Designing a minibinder against a putative esterase

A tryptophan on one of the target's helices offered a broad aromatic surface, close to a strand with which a binder could pair. The target was a putative esterase from Alphaproteobacteria, possibly a single domain of it, and the binder had 66 residues. All structures and binding effects here were predicted, not measured.

Target: MPEIGVALPSSLSGETSKVGDWIAADTGRQRPWLCGFSNGAAMAASLLLSNPGAYSGLIMIGGCFAVEDGDLPDNGLLDKPVLFCRGQFDDVIPRHKFEQAEAYLSGPSGARATFIPYEGGHELPLPIKAAVQGWLGAESR

Starting binder: QERSEAILWILDGKGRLLRYIRRRPGSNTLTLYDANGRKVAELPAKRAPDLYVFDADDEDALLIEQ

The predicted pose of the binder on its target:
């Protein structure tokens, strides 16, 4: 059985491709922002990693990367704005997966990462919408 | 409260919701919605040991496929 936050590469690629096709067919604008919670954060990150030119940036909430640390490419998110939010008491996502994600985002990814811990567990915080909109306003200028 | 059950939100540069994706409770289907909650498309999700799709009402979906 796969561990939480880890997916088999072939299944991840297949689901990422199908979701990417939906977004490309539907948006028409070519560069939306991806925001995900928990497994959705892993999916959003995978979409951006697999096709960086298609998206403007990434918001990850209570999630991690779906692959092993050594499989994350150097400069995989070069110059991409990334907001990484996690609950300070989140005990569903293993601590080492949060640490792996933060280490990758702050260094090898090449991303312009912002980290916001929030007071809560594995849950969406109530004021997250306003915080995301504020951050996007700063990054989209 | 369908937006609170979404796993992925697709936003424009002002943070306005363009689309969202939700896994319906008790279903293996991912559904794409417009910002008004109208269904746009469906795609069967794999019930997955391979990628755990989190549903707020289904704790097992985070770790092991049901």
């Amino acid at each position: 059985m796969p561990e939480i936050g880890v997916a088999l590469p072939s299944s991840l690629s297949g689901e990422t491709s199908k979701v990417g096709d939906w977004i490309a067919a539907d948006t028409g604008r070519q560069r939306p922002w991806l925001c995900g919670f928990s497994n959705g954060a892993a999916m959003a990150a995978s979409l951006l990693l697999s096709n960086p030119g298609a998206y403007s940036g990434l918001i990850m909430i209570g999630g991690c990367f779906a692959v092993e640390d050594g499989d994350l490419p150097d400069n995989g998110l070069l110059d991409k704005p990334v907001l990484f939010c996690r609950g300070q008491f989140d005990d569903v996502i293993p601590r080492h997966k949060f640490e792996q994600a933060e280490a990758y985002l702050s260094g090898p990814s090449g991303a312009r990462a912002t980290f916001i811990p929030y007071e809560g567990g594995h849950e969406l915080p109530l004021p997250i919408k306003a915080a995301v909109q504020g951050w996007l306003g700063a990054e989209s200028r | 409260q369908e937006r609170s059950e979404a796993i992925l939100w697709i936003l424009d540069g002002k943070g306005r919701l363009l689309r969202y994706i939700r896994r319906r409770p008790g279903s293996n289907t991912l559904t794409l919605y417009d910002a008004n909650g109208r269904k746009v498309a469906e795609l069967p999700a794999k019930r997955a040991p391979d990628l755990y799709v989190f549903d707020a009402d289904d704790e097992d979906a985070l770790l092991i496929e049901q």

In the starting model, the binder's first strand paired with the target through backbone hydrogen bonds, W9 to target C35 and L11 to target W33. Binder I21, L30, L32 and L43 lay against the tryptophan, target W22, and binder R19 formed a salt bridge with target D26. Every mutation below was made in the binder, on the best design so far, called the baseline.

(1) Binding was examined for S4P+L8R+L32I+P49R, and the prediction was a large loss relative to the baseline. No reliable pose emerged. L8, on the first strand, had rested on target A44, and L32, on the third, against target W22 and D26; the two loop positions had made little or no contact. A long, charged arginine plausibly suited the nonpolar spot at A44 poorly, but the mutations could not be separated.

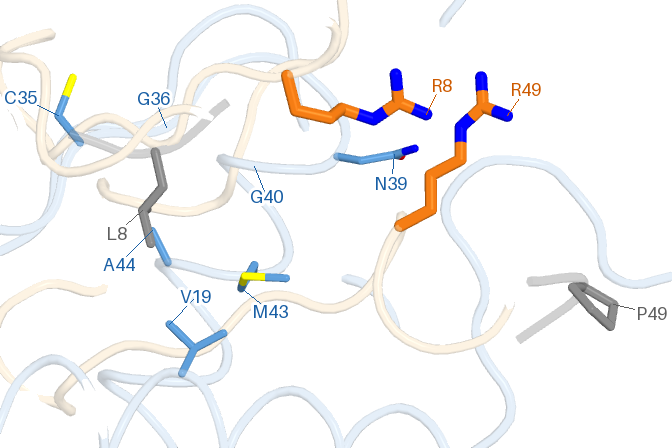
L8R and P49R on the baseline's pose near target G40, M43 and A44, with old side chains gray, new ones orange and target residues blue. Here and below, any dashes link polar atoms that lie close in one sampled model; some don't hold up in repeat predictions, and the text doesn't count them.

(2) S4R+D12P+R19L+Y52L was probably a much worse binder, and the model could not place it with confidence. R19L removed the second strand's charge partner for target D26, while Y52L changed a loop residue whose backbone had bonded to target N39. S4 and D12 had only grazed the target, although a proline directly after the paired strand may have distorted it.

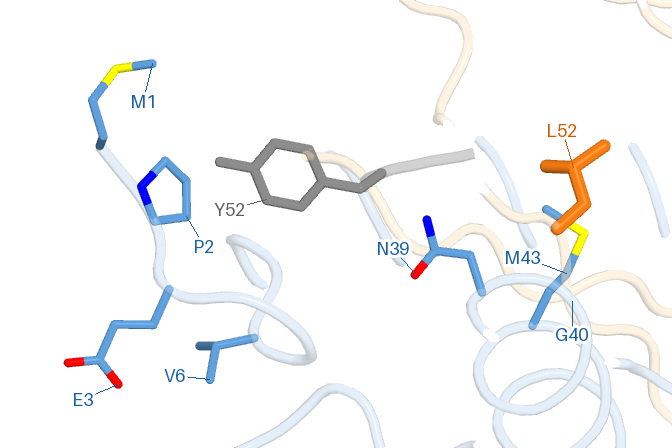
Y52L on the baseline's pose, near target N39, G40 and M43.

(3) When L8V was assessed, it was predicted to outperform the baseline by a wide margin. Leucine had reached only target A44, whereas valine nestled among target L34, G40, M43, A44 and L47. The pose shifted, bringing binder S4, E5 and A6 onto target N39, while binder R19 and L43 stopped packing against target D26 and K18, respectively. Valine is short and favors strands, so it probably let this strand settle closer to the target's helix. L8V became the baseline.

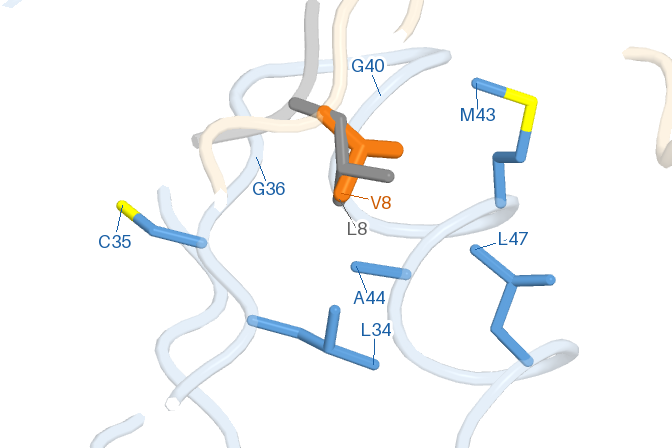
L8V among target L34, G40, M43, A44 and L47.

(4) Variant V8P+K14H+L63Y+E65A behaved in the model as a severely compromised binder. It had no dependable pose. Proline replaced the well-seated valine and, lacking a backbone NH, may have disrupted the strand. The loop mutations could also have contributed, as L63 had leaned on target L124, though K14 and E65 had offered little contact or none.

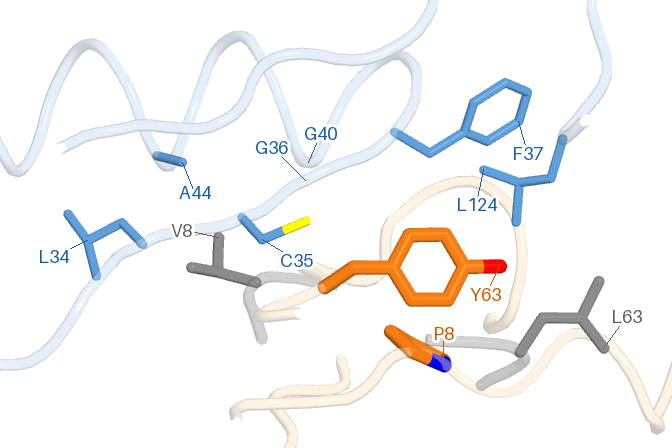
V8P and L63Y on the baseline's pose, with target L34, G40, A44 and L124.

(5) For A6Y, the computed result was parity with the baseline. Tyrosine kept this first-strand position's contacts with target N39 and M43 and added a hydrogen bond to target E15. The pose moved, however: binder R23 gained a salt bridge to E15, but binder V8 left target L34 and G40, and binder S4 lost its bond to N39. Gains and losses apparently cancelled.

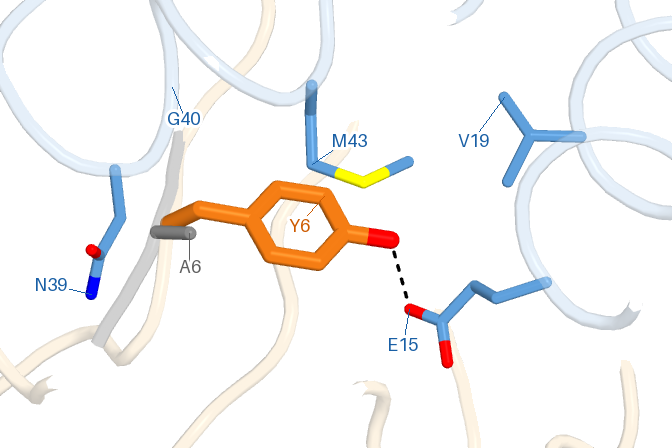
A6Y beside target E15, N39 and M43.

(6) E5D+A41M+P44F+L51I was probably a neutral change, according to the model. In the loops, D5 lost the backbone bond that E5 had made to target N39, and I51 kept target A42 but let go of N39. On the fourth strand, M41 lay against target W22 as alanine had, and F44 found no lasting partner. The larger side chains seemed to add little, and the pose shifted.

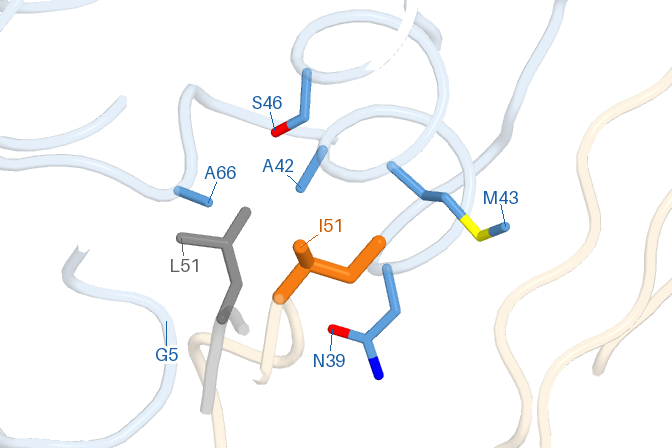
L51I near target N39 and A42, with the old binder laid onto the new pose.

(7) K14A+Y52P+I64V+E65R was assessed next and was predicted to perform like the baseline. Y52 had merely brushed the target, while proline fitted against target A42, C64 and A66. The other mutated loop positions stayed marginal or out of contact. In the shifted pose, binder S4, P49 and L63 lost their contacts with target N39, M43 and L124, respectively, perhaps offsetting the proline's fit.

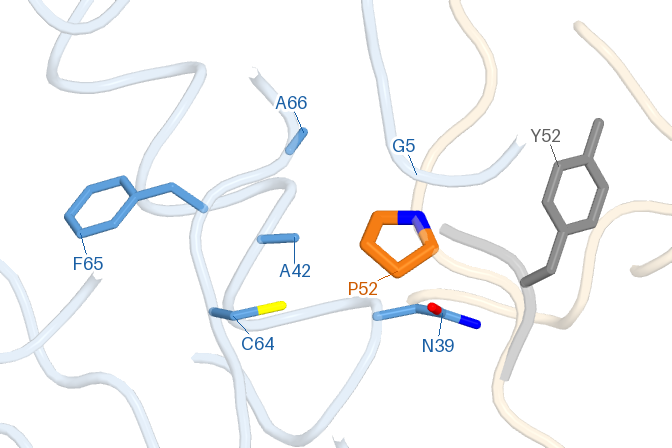
Y52P near target A42, C64 and A66, with the old binder laid onto the new pose.

(8) Variant E5D+I7T+E42R+L43H was modelled as equivalent to the baseline. On the fourth strand, histidine preserved leucine's packing on target V19 and W22 and also reached target K18, suggesting that a polar ring could be accommodated there. T7 and R42 touched the target as lightly as their predecessors, and D5 again gave up the backbone bond to target N39.

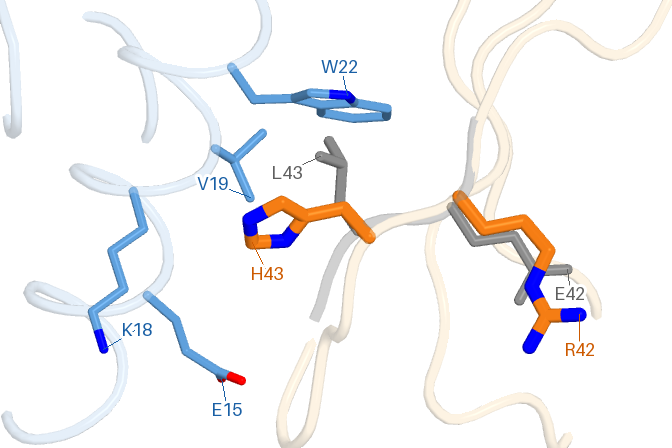
L43H and E42R beside target K18, V19 and W22.

(9) Predicted binding for A6I+G13L+L18I+A41M showed a loss relative to the baseline. The backbone of G13, in the loop after the first strand, had bonded to target S140; leucine lost that bond and only skimmed its surroundings. I6 kept target M43 but lost N39, and binder V8 slipped from target L34 and L47. Positions 18 and 41 changed little. Glycine can adopt turns that leucine cannot, which made G13L a suspect, though an unproven one.

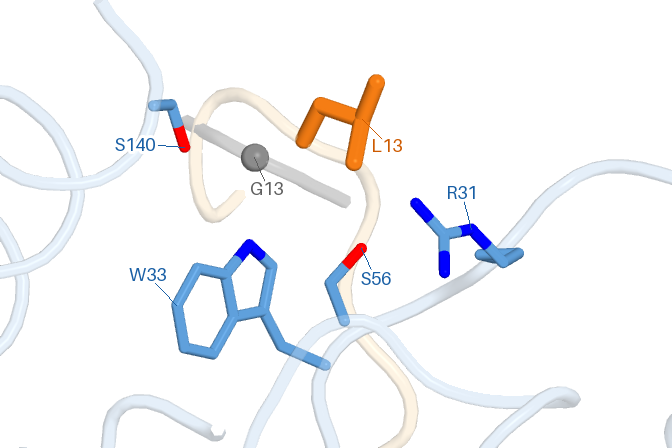
G13L near target R31, W33 and S140.

(10) The prediction marked A61F as probably neutral. Alanine in this late loop had hardly reached target L124, and phenylalanine packed on both L124 and target I128. Yet binder L63 lost its own hold on L124, and binder S4 and P49 lost contacts too. The ring may simply have traded one nonpolar contact for another.

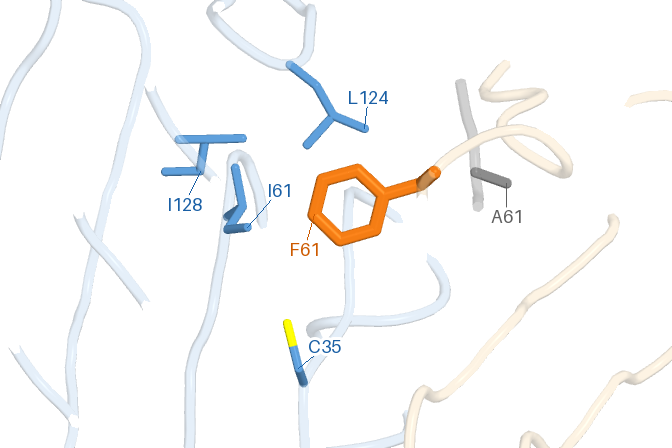
A61F beside target L124 and I128.

(11) On assessment, R23K was expected to bind about as well as the baseline. Arginine on the second strand had had no stable partner, whereas lysine lay against target M43, presumably through its hydrocarbon stem. Binder S4 gained a backbone bond to target N39, but binder P49 left M43, and no net benefit appeared.

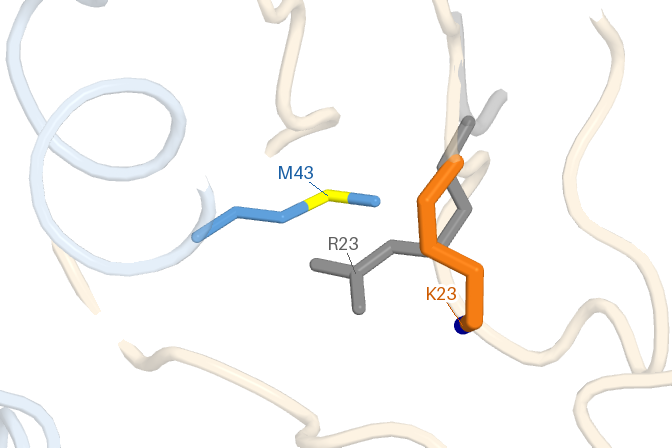
R23K beside target M43.

(12) Variant E2S+R23K+L32I+D55V behaved in the prediction as an improved binder. K23 again met target M43, I32 lay on target W22 as leucine had, and loop positions 2 and 55 remained out of contact. Binder L30 gained target V19 and the backbone of binder K46 bonded to target E15, while binder E5 lost its bond to target N39. Since R23K alone had been neutral, the gain probably involved the other mutations, but the contacts did not reveal which. All four were carried into the new baseline.

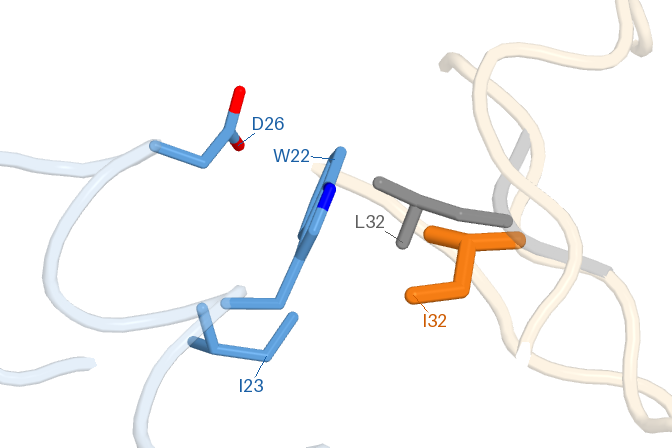
L32I beside target W22, I23 and D26.

(13) Binding of D12P+L43Y+P49V+I64E was computed to fall far below the baseline. Y43 reached target K18, V19 and W22, as the tolerated histidine had. V49 lost proline's contact with target A66, and E64 made no lasting contact. The pose shifted, and binder L11 stopped packing on target C35. Both variants containing D12P had now fared badly, consistent with strain at the end of the paired strand, although it was never tested alone.

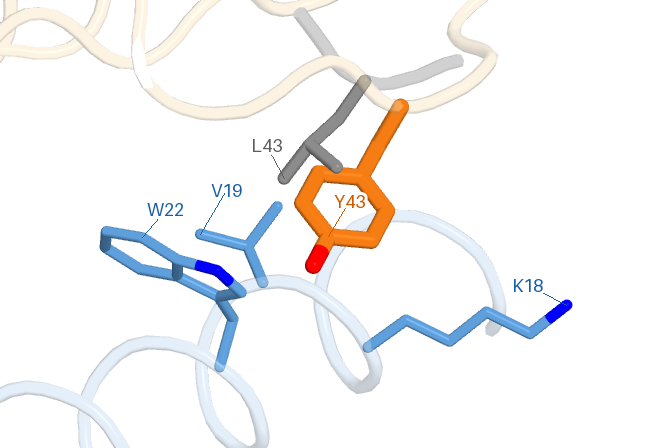
L43Y beside target K18, V19 and W22.

(14) S2E+V8L+K23R+I32L was, by the model's estimate, a much worse binder. These mutations restored the starting residues everywhere but position 55. L8 again reached only target A44, R23 left target M43, and L32 touched target D26 as well as W22. As the pose moved, binder S4 and A6 came away from target N39. This mirrored variant 3, so V8L was the likeliest main cause.

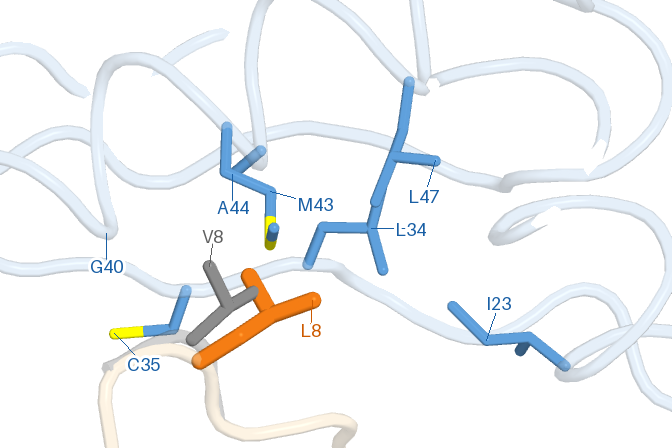
V8L among target L34, G40, M43, A44 and L47.

(15) L62V was assessed and matched the baseline in predicted binding. Neither side chain at this loop position held a steady contact with the target, so shortening it presumably left the interface undisturbed.

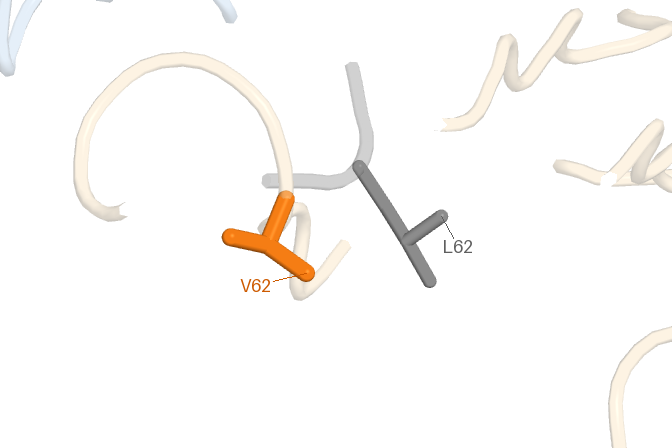
L62V with the old binder laid onto the new pose and no target residue near enough to draw.

(16) Variant E5K+I7M+L63F+E65Q was modelled as a compromised binder. Several new contacts formed: K5 lay on target F37, M7 made a backbone bond to F37 and packed on target G40 and M43, and F63 met target C35, V132 and Q133. Q65 had no steady partner. However, the pose shifted, separating binder V8 from target A44, A6 from target M43, and S4 from target N39. The additions apparently did not repay the disturbance to the first strand.

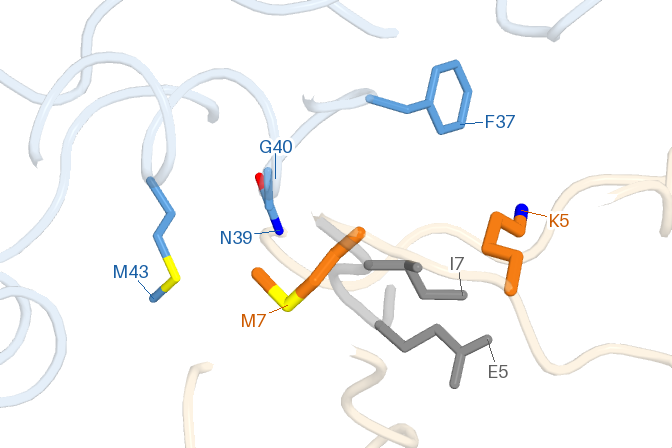
I7M and E5K near target F37, N39, G40 and M43.

The best design overall was variant 12, which carried E2S+L8V+R23K+L32I+D55V relative to the start. It was predicted to bind far better than the starting binder, with a confidently modelled interface.

Final binder: QSRSEAIVWILDGKGRLLRYIRKRPGSNTLTIYDANGRKVAELPAKRAPDLYVFVADDEDALLIEQ

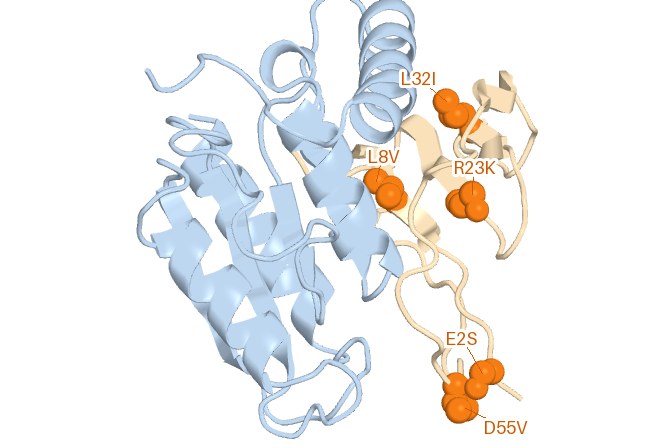
The final complex, with the target pale blue, the binder pale orange and side chains that differ from the start as orange spheres.

The predictions favored a binder built around its first strand, with the backbones of W9 and L11 paired to target C35 and W33. Position 8 mattered most clearly: it called for a compact, branched, nonpolar side chain against target G40, M43, A44 and L47, and valine did much better than leucine. Nearby, binder S4 and A6 held target N39, and a lysine at 23 could rest on target M43.

Target V19 and W22 were covered by small or aliphatic side chains at binder positions 30, 32, 40, 41 and 43, while binder P49, L51 and F54 made further nonpolar contacts from a loop. Polar anchors came from binder R19 to target D26, the G13 backbone to target S140, and backbone bonds linking binder K46 and R47 with target E15.

The predictions argued against leucine at position 8 and, less firmly because they came only in combinations, against arginine or proline there, proline at 12, and replacing G13 or R19. Extra contacts from larger side chains brought no predicted gain when they came at the expense of existing ones.